The target is the SprT-like domain-containing protein from Nitrosopumilales.

Target sequence: MNAQFIDRTIRKWKTRLFIKKPVFWTTDFKIWKQLGGIKIRFNSKQVWGSIHTPQNIVFINLKKNGTQEELEDTIIHELIHAKYPKLSEKKLKEKIVRITKIKYAD

Starting nanobody, numbered sequentially along the chain: DVQLVESGGGVVQPGGSLRLSCVASGYTFSGFSFGWYRQAPGKEREKVAHIATTGDTEYADSAKGRFTISRDESKNTVYLQMNSLRPEDTAAYYCRARRVILREDYWGQGTLVTVSS

This is the structural model for those sequences.
């Protein structure tokens, strides 16, 4: 079941990224939009995931993430947004590269 | 930017074989997973085969035992070996490269496979 895997993966990467604030998640795009309180006009079928900051509410698109590897990669990506909410996309990708080296070291 | 170019499609009789190739350019090969998808007229695009960054493979039920996905890093190429082809395998076949952690998702232009007598 994906829920147990998502919970374990978030716990693992919160520890590795030193994220102390809670992180919540849903696979229901409509619920995620409502929790953010913001009108959003993008198509949910086109994204792997998204996050509302600073509340740290993550949307995970199960239809886009077909394997546990893809789910983990999406979770890491969103948690890095949670840790660095104001970084440019270019600088965020640099952080992701460094962190993926940590992922494979284990 | 990554570019994917498929080749190897064509017309083949039922029971025949084809090998599709997807040559990738514009990147290092590491960190990508690859997939083959197909779309028959009037149907939704469906995954046929997938090879993870680890090398682990997955297949759609319709492809198991007949199709094999593989990769050759030295040639920046991903293959789909299709054996025991059936008329229902007739479709446009698309290569897809993903590096999900960086939100990278690339598609090829497709190559047409027709299985008919």
């Amino acid at each position: 079941m994906n829920a147990q895997f998502i919970d374990r993966t978030i716990r693992k990467w919160k520890t590795r990224l030193f994220i102390k604030k809670p992180v919540f998640w849903t696979t229901d795009f409509k619920i995620w939009k409502q929790l953010g309180g913001i009108k959003i006009r993008f198509n949910s079928k086109q994204v792997w995931g998204s996050i509302h900051t600073p509340q740290n509410i993550v949307f995970i698109n199960l239809k886009k993430n077909g394997t546990q590897e893809e789910l983990e990669d999406t979770i890491i990506h969103e948690l890095i947004h949670a840790k660095y909410p104001k970084l440019s996309e270019k600088k965020l990708k640099e952080k992701i590269v460094r962190i993926t080296k940590i992922k494979y070291a284990d | 930017d990554v570019q994917l170019v498929e080749s190897g499609g064509g017309v083949v009789q039922p029971g025949g074989s084809l090998r599709l190739s997807c040559v990738a350019s514009g990147y290092t090969f590491s960190g990508f997973s690859f997939g083959w998808y197909r779309q028959a007229p009037g149907k939704e695009r469906e995954k046929v085969a997938h090879i993870a960054t680890t090398g682990d493979t997955e297949y759609a039920d319709s492809a198991k035992g007949r199709f094999t996905i593989s990769r050759d890093e030295s040639k920046n190429t991903v293959y789909l070996q299709m054996n025991s082809l059936r008329p229902e395998d007739t479709a446009a076949y698309y290569c897809r490269a993903r590096r999900v952690i960086l939100r990278e998702d690339y598609w090829g232009q497709g190559t047409l496979v027709t299985v008919s007598s």

All structures are computed, and every effect comes from comparing modelled interfaces rather than from measurement.

The first candidate, S33E/T54S/E104D, is predicted to destabilize the complex. In the parent, the binder's S33 (CDR1) and T54 (CDR2) graze the target's E70 and E69, while E104 (CDR3) has no steady partner. The candidate has no reliable pose to inspect. A new carboxylate near target E70 could be repelled, but the changes cannot be separated, and the parent stays.

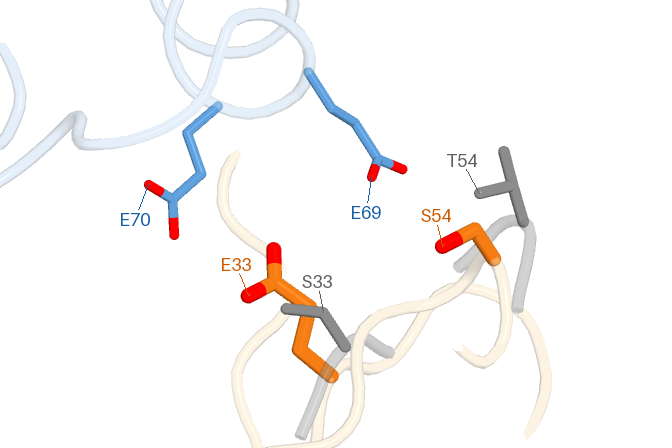
S33E and T54S near target E69 and E70, with old side chains gray, new ones orange and target residues blue. Here and below, any dashes link polar atoms that lie close in one sampled model; some don't hold up in repeat predictions, and the text doesn't count them.

With D105E in CDR3, predicted affinity rises. The aspartate rests against the target's W48, whereas the longer glutamate only brushes it. Elsewhere, the binder's R96 no longer sits close to the like-charged target K64, and relief of that repulsion may explain the gain. This candidate becomes the parent.

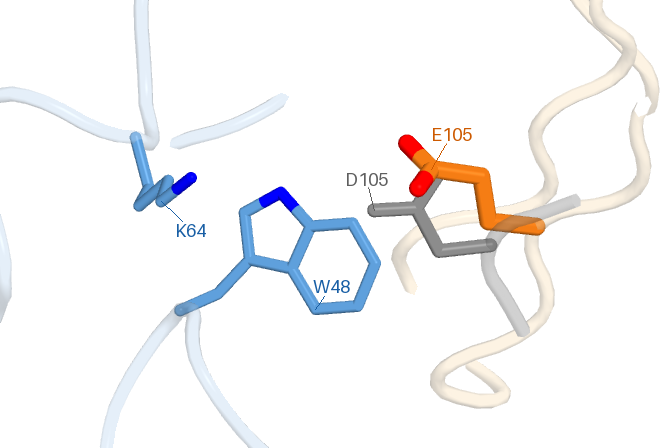
D105E with target W48 and K64.

R99L/I101H, both in CDR3, is strongly disfavored by the calculation and yields no dependable pose. The binder's R99 has no steady contact, but its I101 lies against target D73, I76 and I96, with a backbone hydrogen bond to H77. A polar ring probably suits that largely greasy site poorly, though R99L may contribute. Both changes are dropped.

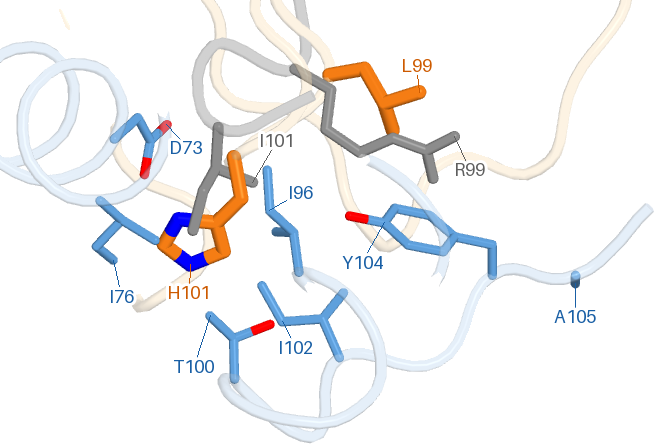
I101H and R99L with target D73, I76 and I96.

Predicted binding is stronger with E58Q/R103K. In CDR2, E58 has no steady partner, and the neutral glutamine lightly touches target G66 and T67. In CDR3, lysine keeps the arginine's packing on target W48 and H77 and its salt bridge to E78, and restores a hydrogen bond to the G49 backbone seen in the starting design. The binder's T53 also gains a backbone hydrogen bond to target E69, and its V100 meets target T74. Either change could be responsible, and both carry forward.

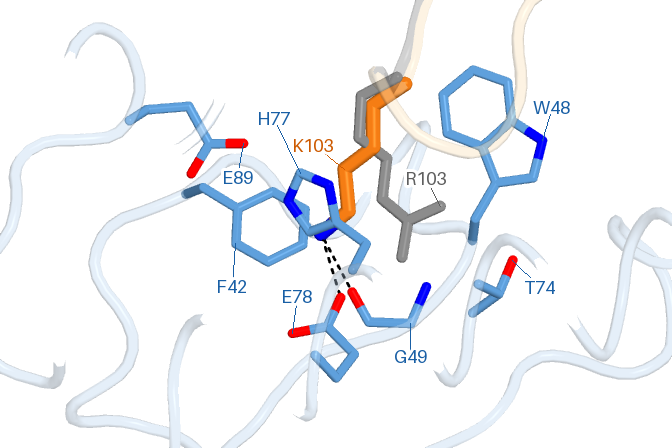
R103K with target W48, G49, H77 and E78.

K103V is predicted to be harmful. Valine still packs on the target's W48 and H77, but loses the bonds to G49 and E78. Packing alone seems insufficient here, so the lysine, with its long reach and charged tip, stays.

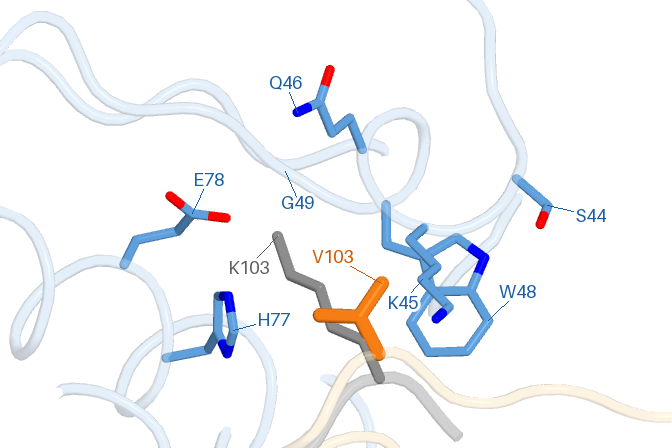
K103V with target W48, G49, H77 and E78.

The calculation favors S30F/G31R/L102V. In CDR1, position 30 has no steady contact before or after, while the new R31 just reaches target Y104 and A105. In CDR3, valine keeps the leucine's packing on target K93 and I96 but gives up a backbone hydrogen bond to K93. The binder's E104 now lies against that lysine and forms a salt bridge with it, a plausible source of the gain that cannot be assigned to one change. This is the new parent.

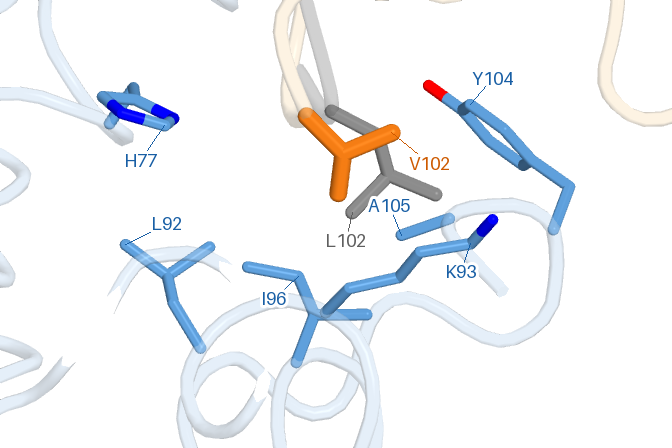
L102V with target K93 and I96.

Predicted affinity falls with E104D. Aspartate preserves the salt bridge to target K93 but no longer packs against it. The glutamate's extra methylene probably lets it lie along the lysine as well as pair with its charge, and E104 is retained.

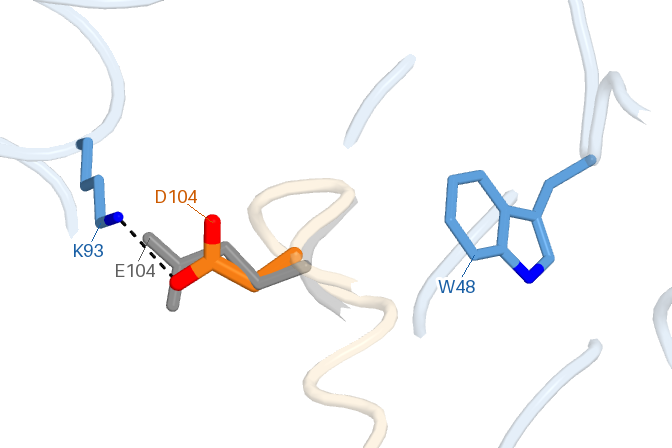
E104D with target W48 and K93.

R99H/E105R is predicted to destabilize the complex severely, leaving no trustworthy pose. In the parent, the binder's R99 only skims target K93, while its E105 packs on target W48 and now forms a salt bridge with K64. The charge reversal is the likelier cause, although this pair cannot establish that. The parent is unchanged.

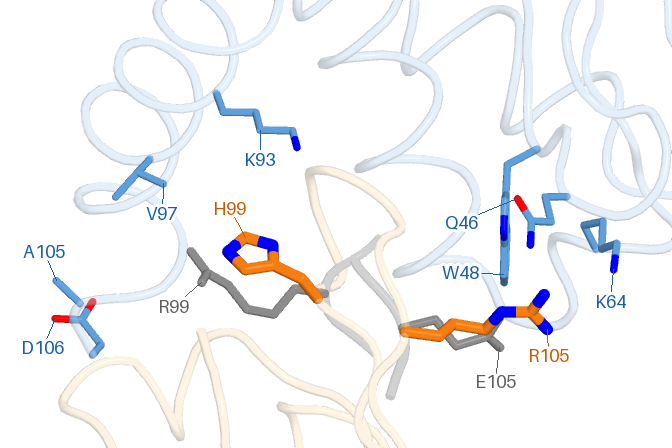
R99H and E105R with target W48, K64 and K93.

For E105R alone, predicted binding is much weaker, and again no pose is reliable. The reversal is therefore enough to do the damage without R99H. Arginine presumably turns the attraction to target K64 into repulsion, so the glutamate stays.

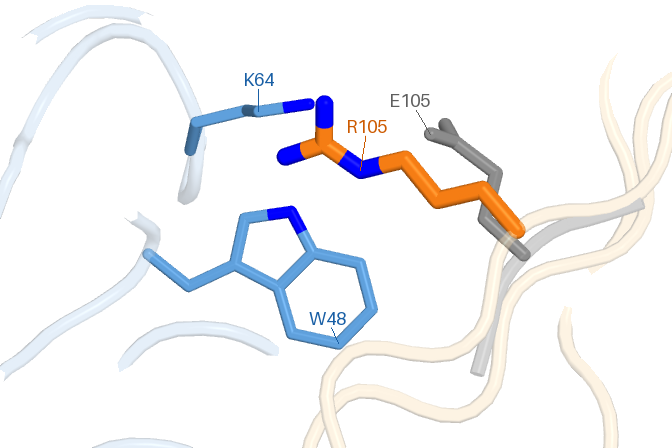
E105R, laid onto the parent's pose, with target W48 and K64.

R31Y/I101N is predicted to be very harmful and gives no settled pose. It replaces the binder's R31, in light contact with target Y104 and A105, and puts an amide where isoleucine meets target I76 and I96. Losing that hydrophobic packing is the more probable cause, though neither change is isolated. Neither is kept.

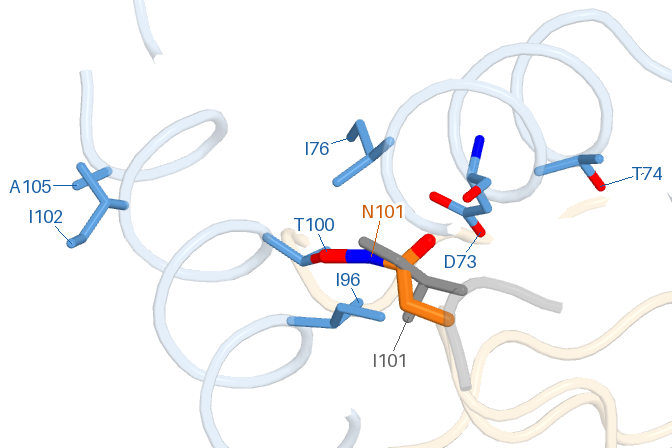
I101N with target D73, I76 and I96.

Predicted affinity falls sharply with H50R/T54N/R99M. In CDR2, position 50 trades packing on target T67 for a salt bridge with E70, and position 54 still only grazes target E69. Methionine loses the arginine's faint contact with target K93. The binder's V100 and E104 also stop packing on target T74 and K93, respectively. The new salt bridge apparently cannot offset a loosened CDR3, and the parent stands.

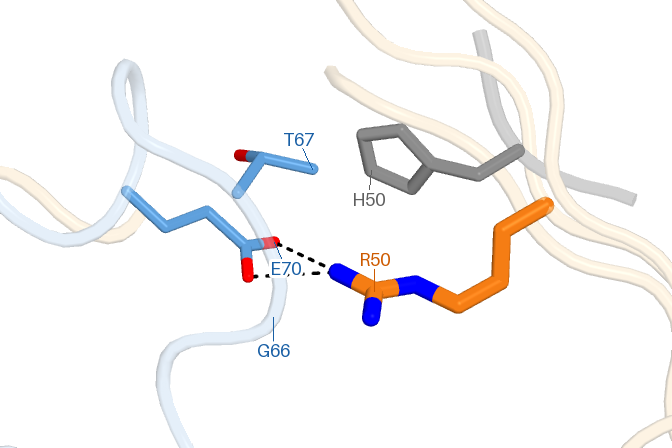
H50R with target G66, T67 and E70.

The calculation heavily disfavors F30Y/R99K/I101A and finds no convincing pose. The first two changes are conservative, at binder positions with little or no contact. Alanine, however, removes most of the side chain that covers target I76 and I96, making it the likeliest cause. The candidate is set aside.

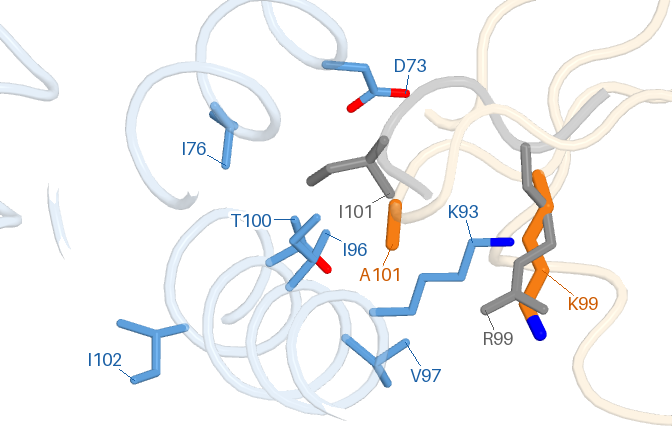
I101A and R99K with target I76, K93 and I96.

R31G/V102L/K103E is predicted to destabilize the complex greatly. Glycine keeps only a light touch on target Y104. Leucine regains the backbone hydrogen bond to target K93 and extends to V97, but the binder's E104 loses its packing and salt bridge with K93. At position 103, glutamate still packs on target W48 and H77 and hydrogen-bonds to H77, yet it loses the G49 bond and faces the acidic E78 and E89. Repulsion in place of a salt bridge probably accounts for much of the loss, and the parent stays.

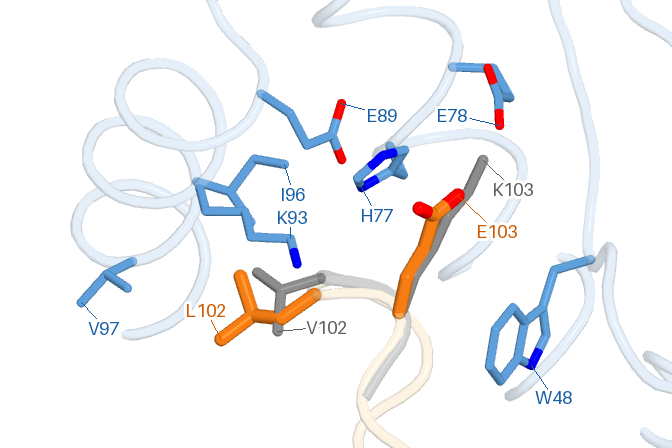
K103E and V102L with target H77, E78, E89 and K93.

With T54S/I101V, predicted binding is far weaker. Serine brushes target E69 as threonine does. Valine keeps the isoleucine's contacts and adds target Y104. The binder's R31 gains a hydrogen bond to the target's A105 backbone, while its E104 stops packing on target K93. These contacts do not explain so large a drop, though valine may fill the site less snugly. Both changes are discarded.

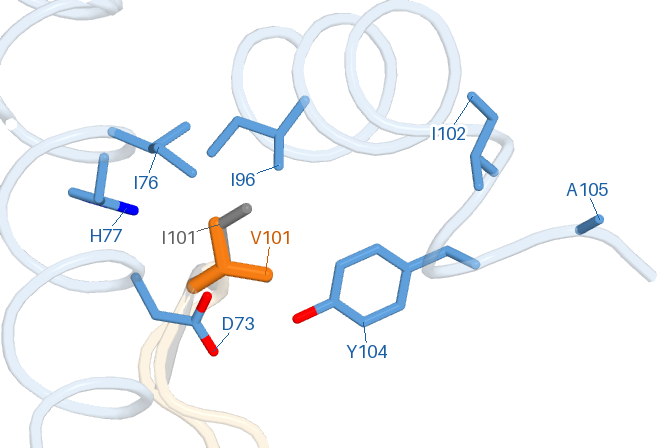
I101V with target D73, I76, I96 and Y104.

R99K/I101Y/K103N is strongly disfavored by the calculation, with no credible pose. Beyond the mild change at position 99, tyrosine may be too bulky for the site at target I76 and I96, and asparagine lacks the charge to form a salt bridge with target E78. The effects cannot be untangled, and the parent remains.

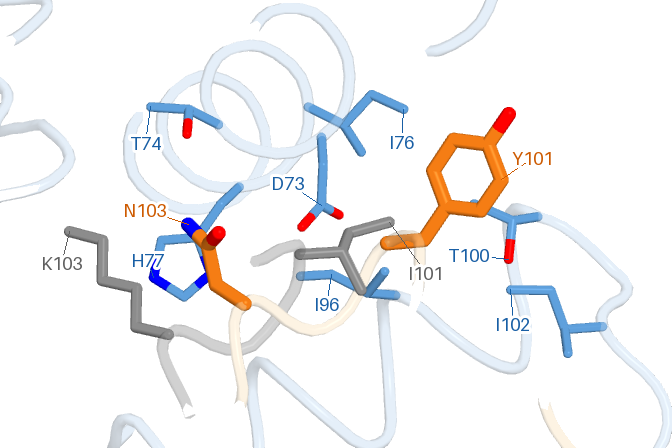
I101Y and K103N with target D73, I76, H77 and I96.

Q58T/V100N is predicted to be harmful. Threonine keeps a faint contact with target T67 but not G66. In CDR3, the valine packs on target E70, D73 and T74, while asparagine packs on W48 and E70 and hydrogen-bonds to N65 and T74. The binder's R31 also gains a salt bridge to target D106. The added bonds may not repay the cost of stripping water from an amide, though Q58T could also matter. Neither change carries forward.

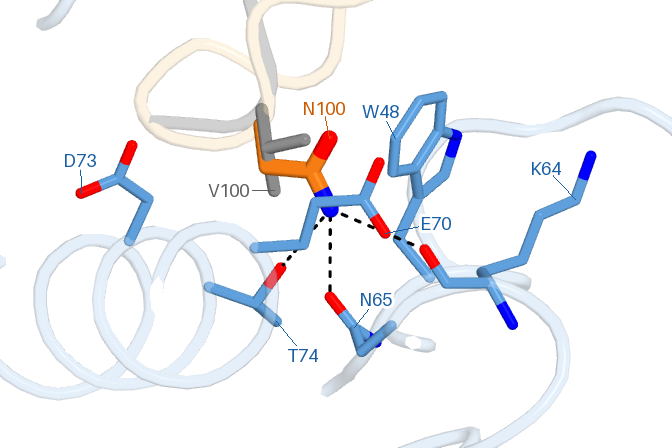
V100N with target W48, N65, E70, D73 and T74.

Predicted affinity rises with T28A/F30S/V100A. Positions 28 and 30 in CDR1, previously without steady partners, now skim target D106, and S30 also touches A105. A100 only brushes target W48, E70, D73 and T74. The clearer gains lie elsewhere: the binder's Y27 hydrogen-bonds to target K93, its R31 pairs with target D106, and its R98 hydrogen-bonds to target N65 and is no longer close to the like-charged K64. Smaller side chains may let both loops settle better, though no single change can be credited. All three are kept.

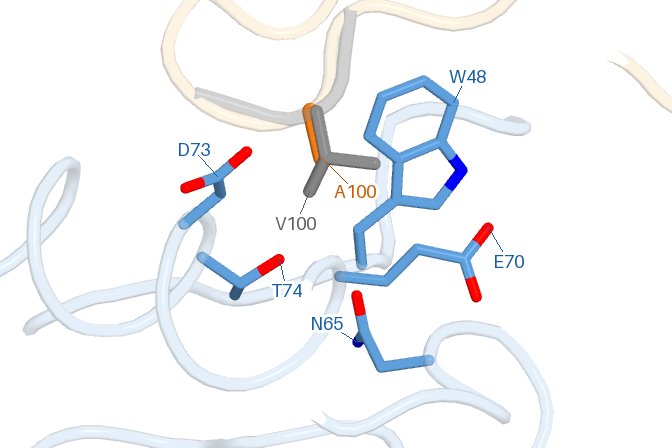
V100A with target W48, N65, E70, D73 and T74.

This candidate is the best overall, with a confidently modelled interface and much stronger predicted binding than the start. It carries T28A/G31R/E58Q/V100A/L102V/R103K/D105E, with position 30 back to serine.

Final sequence: DVQLVESGGGVVQPGGSLRLSCVASGYAFSRFSFGWYRQAPGKEREKVAHIATTGDTQYADSAKGRFTISRDESKNTVYLQMNSLRPEDTAAYYCRARRAIVKEEYWGQGTLVTVSS

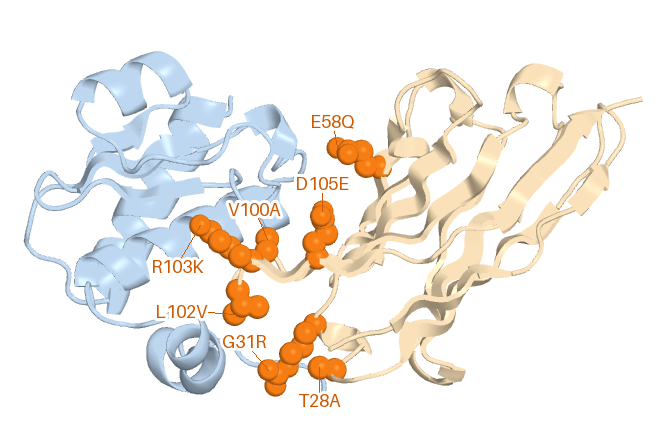
The final complex, with the target pale blue, the binder pale orange and side chains that differ from the start as orange spheres.

The predictions favor a binder whose CDR3 carries the interface through hydrophobic packing and matched charges. They favor isoleucine at binder position 101, against target I76 and I96. Every candidate replacing it fares much worse, although each also carries other changes. Position 103 needs a long, positive side chain that lies on target W48 and H77 and reaches E78. Glutamate suits position 104, against target K93, and position 105, by target W48 and K64. The best design has small nonpolar residues at 100 and 102, and its R96 and R98 pair with target E70.

Around this core, the binder's Y27 and R31 engage target K93 and D106, while its H50, T53 and Q58 contact target T67, E69 and G66, respectively. The calculation argues against removing the positive charge at 103, shortening the acid at 104 or putting arginine at 105. It also suggests caution with new polar bonds that come at the expense of existing packing.